The target is the Stage 0 sporulation protein A homolog from Eubacteriales.

Target sequence: MKRKLLIVDDEQGIVDMMRSYFSEAYDVLTAYNGKEAIQKAQMQPDLILMDINMPGMDGLSVCRNIRNHVTCPILFCERLLKIGQWSNNK

Starting minibinder sequence: MREKAIANALKIILAMFYIKKRSDPKDLEPAKELFSILIERFRKNFGPEEARKAVREAEEKFKANQ

Every structure and binding outcome here is a computed prediction, with no experimental measurement behind it.

Q: True or false: changing the binder's P to D at position 30 costs it some binding.

A: False; predicted binding stays about the same. P30, in helix 2, rests against target L47. Aspartate keeps that contact and adds a salt bridge to target R3, while binder A9 loses touch with target Y21. With no net gain, the starting design remains the running best.

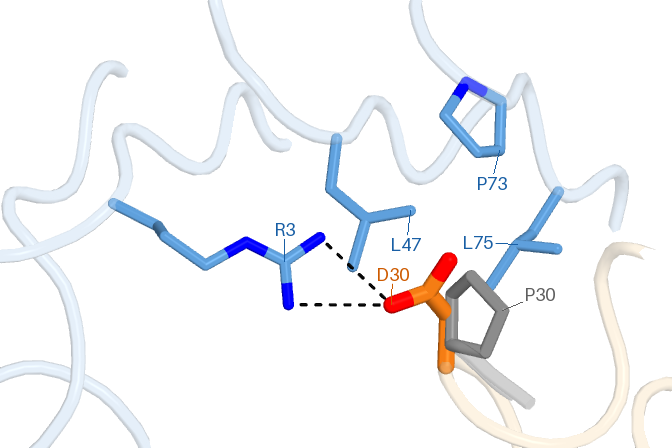
P to D at position 30, with the old side chain gray, the new one orange, and target R3, L47, P73 and L75 blue. These views use one predicted model apiece and draw its polar contacts as dashes; some don't hold up in repeat predictions, and the text doesn't count them.

Q: What is the expected effect of K to M at position 61?

A: Binding is expected to fall sharply, and the substitution is dropped. The candidate has no reliable placement on the target. K61, in helix 3, has no lasting target contact to lose, so the contacts don't explain this.

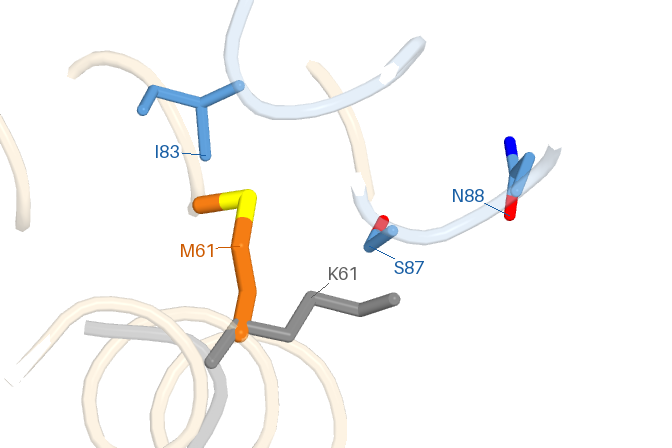
K to M at position 61, overlaid near target I83, S87 and N88.

Q: Does combining Y to L at position 18, L to Q at 38 and K to L at 61 help or hurt?

A: It hurts predicted binding badly, leaving no convincing complex. In the running best, Y18 in helix 1 touches target I83, and L38 in helix 2 meets target Y21 and F22. Polar glutamine may suit those rings poorly, but replacing K61 has already proved costly alone, so the cause is unclear.

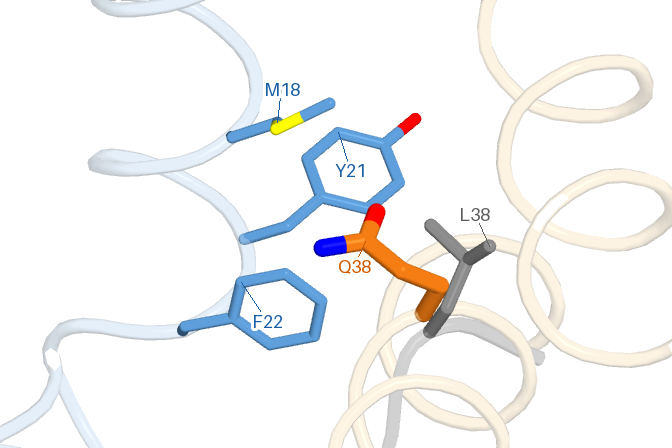
L to Q at position 38, overlaid near target M18, Y21 and F22.

Q: True or false: A to R at position 9, A to N at 31, L to K at 34 and L to S at 38 together weaken binding.

A: True; the predicted loss is large, and the starting design stays. Binder L34 ordinarily nestles among target F22, Y26 and L47, A9 and L38 touch target Y21, and A31 grazes target L75. The new arrangement is uncertain, but charged and polar groups probably make poor partners for this greasy surface.

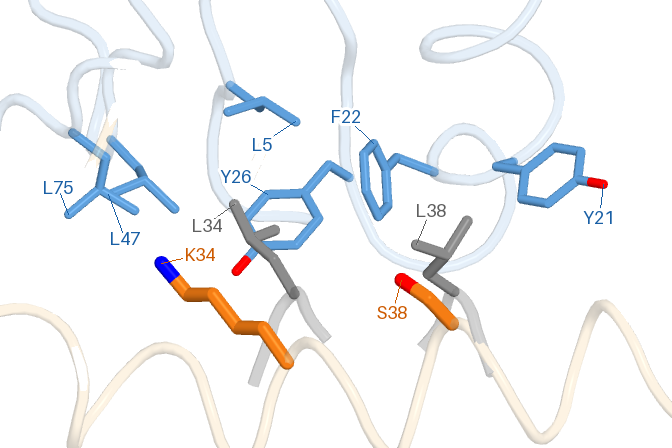
L to K at position 34 and L to S at 38, overlaid near target Y21, F22, Y26 and L47.

Q: What should we expect from A to G at position 9, K to Y at 11, A to R at 15 and R to V at 22?

A: Stronger predicted binding, making this the running best. All four sit in helix 1. Where K11 only brushes the target, Y11 lies against target I14, I83 and W86 and hydrogen-bonds to the backbone of L81. Where A15 hardly reaches, R15 forms salt bridges with target D9 and D51 and leans on I14 and C77.

Binder G9 keeps only a faint contact with target Y21, and position 22 stays peripheral. The aromatic ring and the charge pairing are the likeliest contributors, though neither is tested alone.

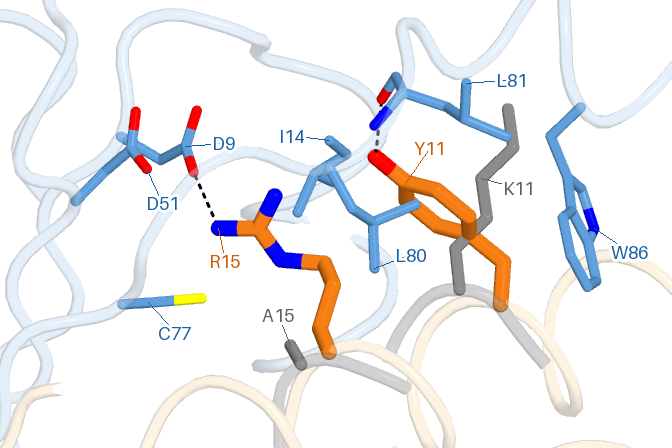
K to Y at position 11 and A to R at 15, with target D9, I14, D51, L81 and W86.

Q: Does I to V at position 37 help or hurt?

A: It helps predicted binding and is carried forward. In helix 2, I37 touches target F22, A25 and Y26, and the shorter valine keeps the first two. Binder E33 loses its hydrogen bond to target Y26, but binder R15 and L34 pick up target M18 and L5, respectively. Less bulk may let the helices settle more comfortably.

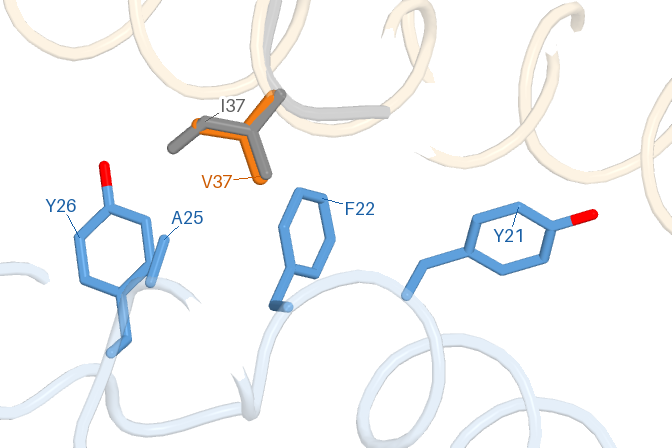
I to V at position 37, overlaid near target F22, A25 and Y26.

Q: True or false: binding suffers with L to T at position 14, Y to F at 18, K to S at 26 and L to Y at 34.

A: True; predicted binding drops steeply, with no dependable bound structure, and the candidate is set aside. Of the four original residues, only L34 is firmly engaged, among target L5, F22, Y26 and L47. Tyrosine's ring and hydroxyl may not fit there.

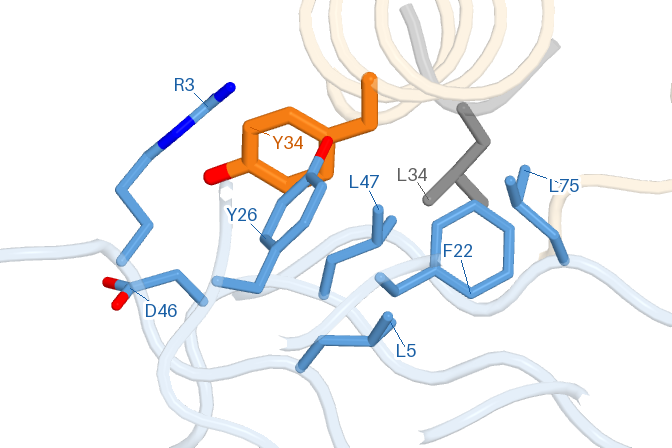
L to Y at position 34, overlaid near target L5, F22, Y26 and L47.

Q: How is binding expected to respond to F to A at position 17, K to Y at 21, V to A at 22 and E to D at 33?

A: It is expected to weaken greatly, so the running best stands. No clear binding mode emerges. Binder F17 and K21 have no stable target partners, and V22 just skims target I74. Shortening E33 could strain its salt bridge to target R3, and removing F17 could loosen the binder's own fold, but the contacts settle neither idea.

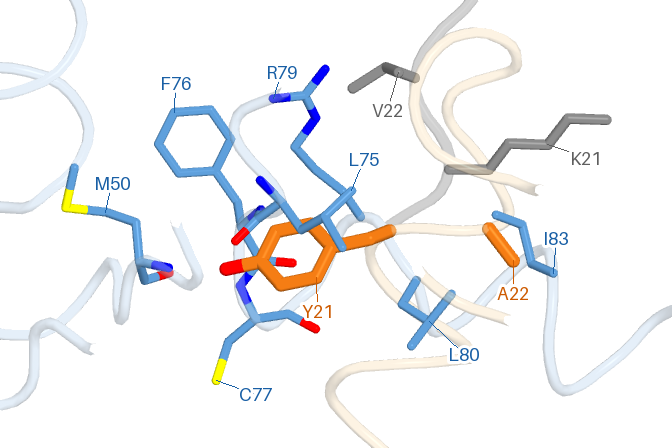
K to Y at position 21 and V to A at 22, overlaid near target L75, F76 and C77.

Q: Do K to R at position 20, K to E at 26, L to E at 34 and L to M at 38 help or hurt?

A: They hurt severely in the prediction, which yields no trustworthy complex, and none is kept. Binder K20 bonds to target F76 backbone to backbone, K26 has no regular partner, and methionine at 38 remains hydrophobic. That leaves E34 the main suspect, since burying a charge in leucine's pocket is usually expensive.

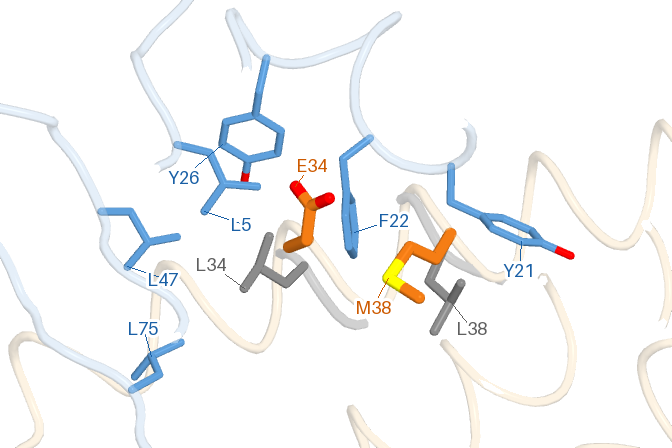
L to E at position 34 and L to M at 38, overlaid near target Y21, F22, Y26 and L47.

Q: True or false: I to L at position 12, D to P at 27, L to F at 28 and L to R at 34 reduce binding.

A: True; modelled binding is far weaker, the placement is unresolved, and the running best holds. Arginine would again bring charge into the pocket around target F22 and L47. Proline in place of D27, which touches target P73, might also disturb helix 2. The swap at 12, facing target M17 and M18, is conservative, and L28 has no persistent target contact.

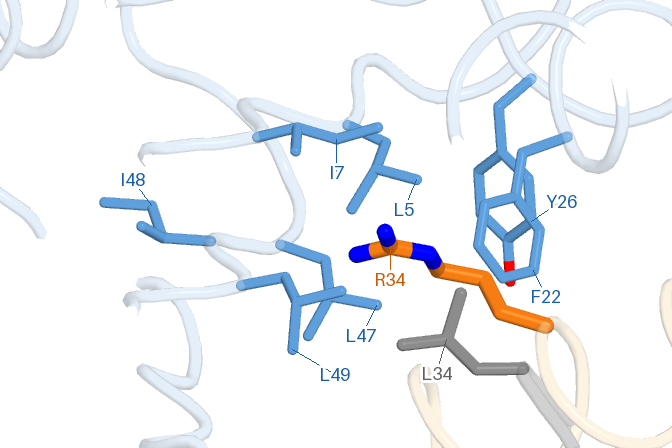
L to R at position 34, overlaid near target L5, F22, Y26 and L47.

Q: What is the likely effect of R to E at position 15, A to L at 31, S to N at 36 and F to A at 62?

A: Much weaker predicted binding, with no credible docking, so the candidate is discarded. R15 pairs with target D9 and D51, which would probably repel glutamate. Leucine at 31 may also crowd target L75, already touched by alanine. Binder S36 and F62 have no consistent hold on the target.

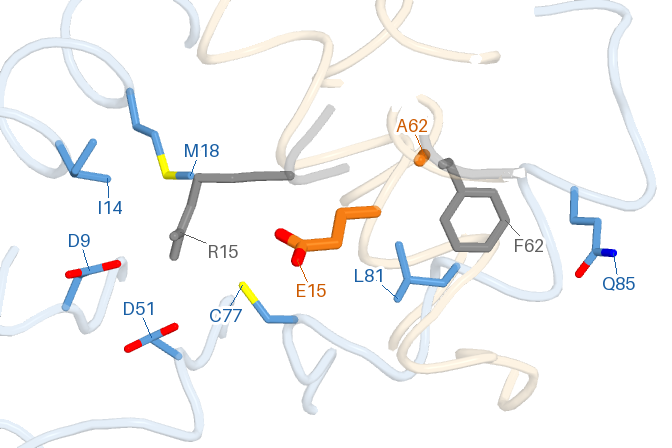
R to E at position 15 and F to A at 62, overlaid with target D9, D51, C77 and Q85.

Q: Does a mix of P to D at position 30, L to A at 38 and K to R at 63 help or hurt?

A: It helps computed binding and becomes the running best. D30 keeps proline's contact with target L47 and trades target P73 for a salt bridge to R3. A38 still touches target F22 but releases Y21, which binder I12 now reaches. Binder M16 also gains target F22, while position 63 in helix 3 stays unengaged.

Since D30 alone makes little difference in the starting design, repacking around the smaller A38 is a plausible but untested explanation.

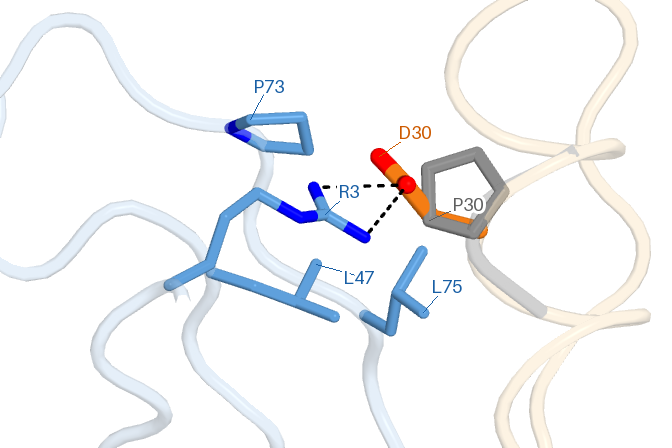
P to D at position 30, overlaid near target R3, L47 and P73.

Q: True or false: N to R at position 8, I to L at 12, L to V at 14 and V to N at 22 sacrifice some binding.

A: False; predicted binding improves, and all four helix 1 substitutions join the running best. Position 8 keeps target I83 but lets go of M17, and position 22 loses a glancing contact with target L75. Like their predecessors, L12 meets target M17, M18 and Y21, and V14 meets target L80 and W86.

Among other shifts, binder M16 takes over target L49 from I19, which gains target C77. The overall fit may be better, but no single contact explains it.

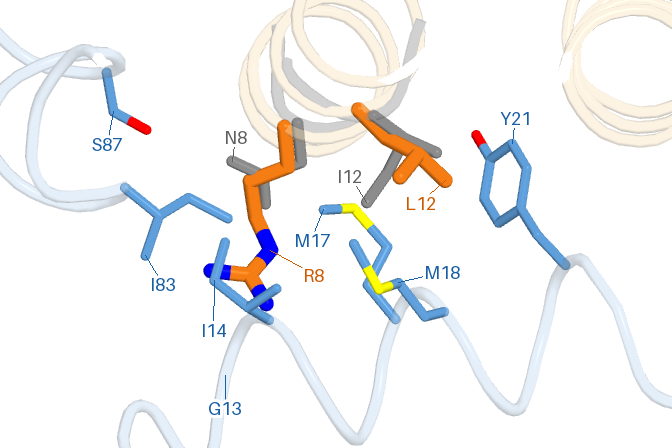
I to L at position 12 and N to R at 8, with target M17, M18, Y21 and I83.

Q: What do we expect of R to N at position 15, D to Q at 30, A to G at 31 and E to Y at 57?

A: Weaker predicted binding, so nothing carries forward. N15 still touches target C77, but the salt bridges to D9 and D51 vanish, as does the one from position 30 to target R3. Position 31 remains marginal, and Y57 gains target W86 as binder K61 loses it. Lost charge pairing is the likeliest cause.

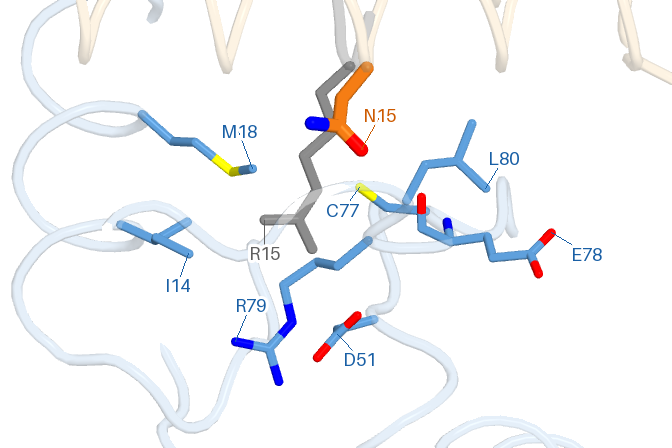
R to N at position 15, with target I14, M18, D51 and C77.

Q: Do R to Q at position 8, L to I at 10, D to S at 30 and E to K at 57 help or hurt?

A: Neither; predicted binding is about level, and the running best stays. Q8 retains target I83, I10 eases away from target W86, and position 57 loses a faint touch on target K90. S30 exchanges target L47 and the R3 salt bridge for P73. That bridge looks dispensable, which points to losing R15 as the previous candidate's bigger problem.

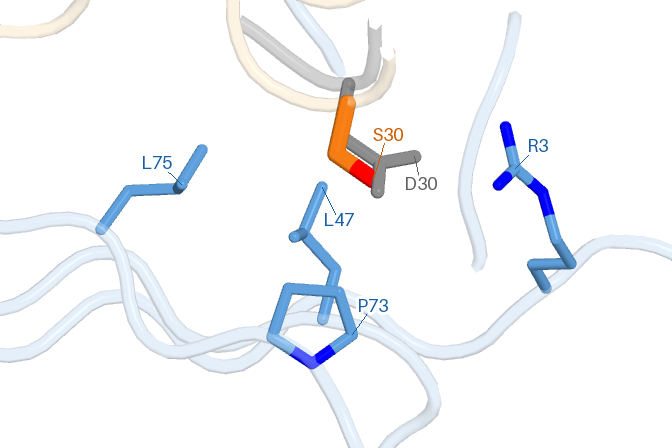
D to S at position 30, with target R3, L47 and P73.

Q: True or false: L to A at position 12, I to W at 19 and S to F at 23 cost some binding.

A: True; the predicted cost is heavy, no well-defined complex forms, and the candidate is dropped. Alanine probably cannot cover target M17, M18 and Y21 as L12 does. Tryptophan may be too large where I19 meets target L75 and C77, and phenylalanine at loop position 23 adds bulk near that same L75.

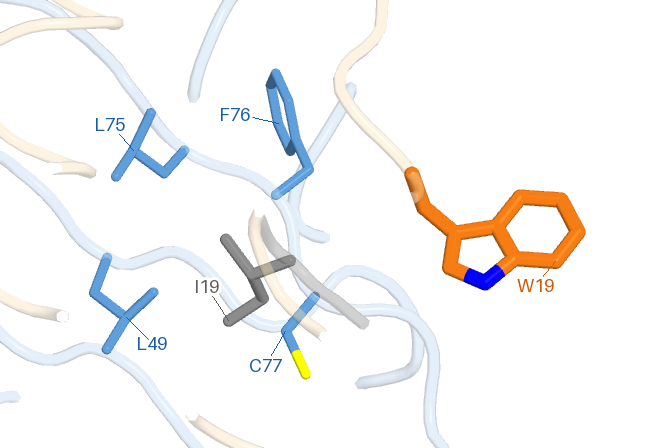
I to W at position 19, overlaid near target L49, L75, F76 and C77.

The best design overall, predicted to bind far better than the start and with a confidently modelled interface, carries R8, G9, Y11, L12, V14, R15, N22, D30, V37, A38 and R63.

Its sequence: MREKAIARGLYLIVRMFYIKKNSDPKDLEDAKELFSVAIERFRKNFGPEEARKAVREAEEKFRANQ

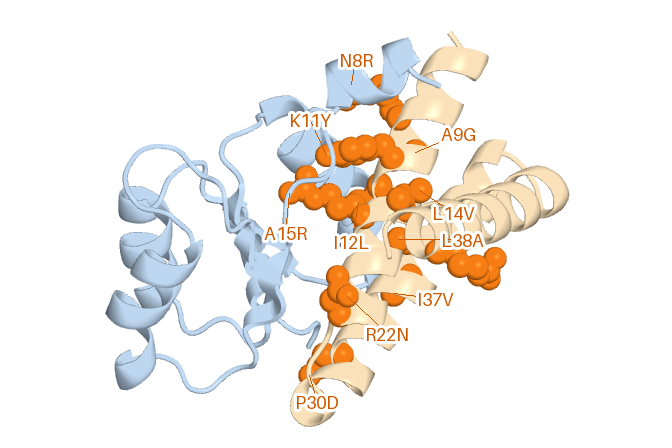
The whole final complex, with the target pale blue, the binder pale orange and side chains that differ from the start as orange spheres.

So the predictions favor two helices presenting a mostly hydrophobic face, with a few well-placed charges. On helix 1, they favor tyrosine at 11 against target I14, L81, I83 and W86, and arginine at 15 to pair with target D9 and D51. Medium-sized nonpolar residues at 12, 16 and 19 cover target M17, M18, Y21, F22, L49, L75 and C77.

On helix 2, they favor leucine at 34 among target F22, Y26 and L47, with small nonpolar neighbors at 37 and 38. Binder D30 and E33 pair with target R3, and binder R41 with target E24, though position 30 appears forgiving.

The predictions argue against charged or aromatic residues at 34, removing the positive charge at 15, and shrinking 12 while enlarging 19, although each warning comes from combined substitutions. They also favor keeping K61, which touches target W86 in the best design and whose replacement by methionine is enough to sharply weaken the starting design's predicted binding.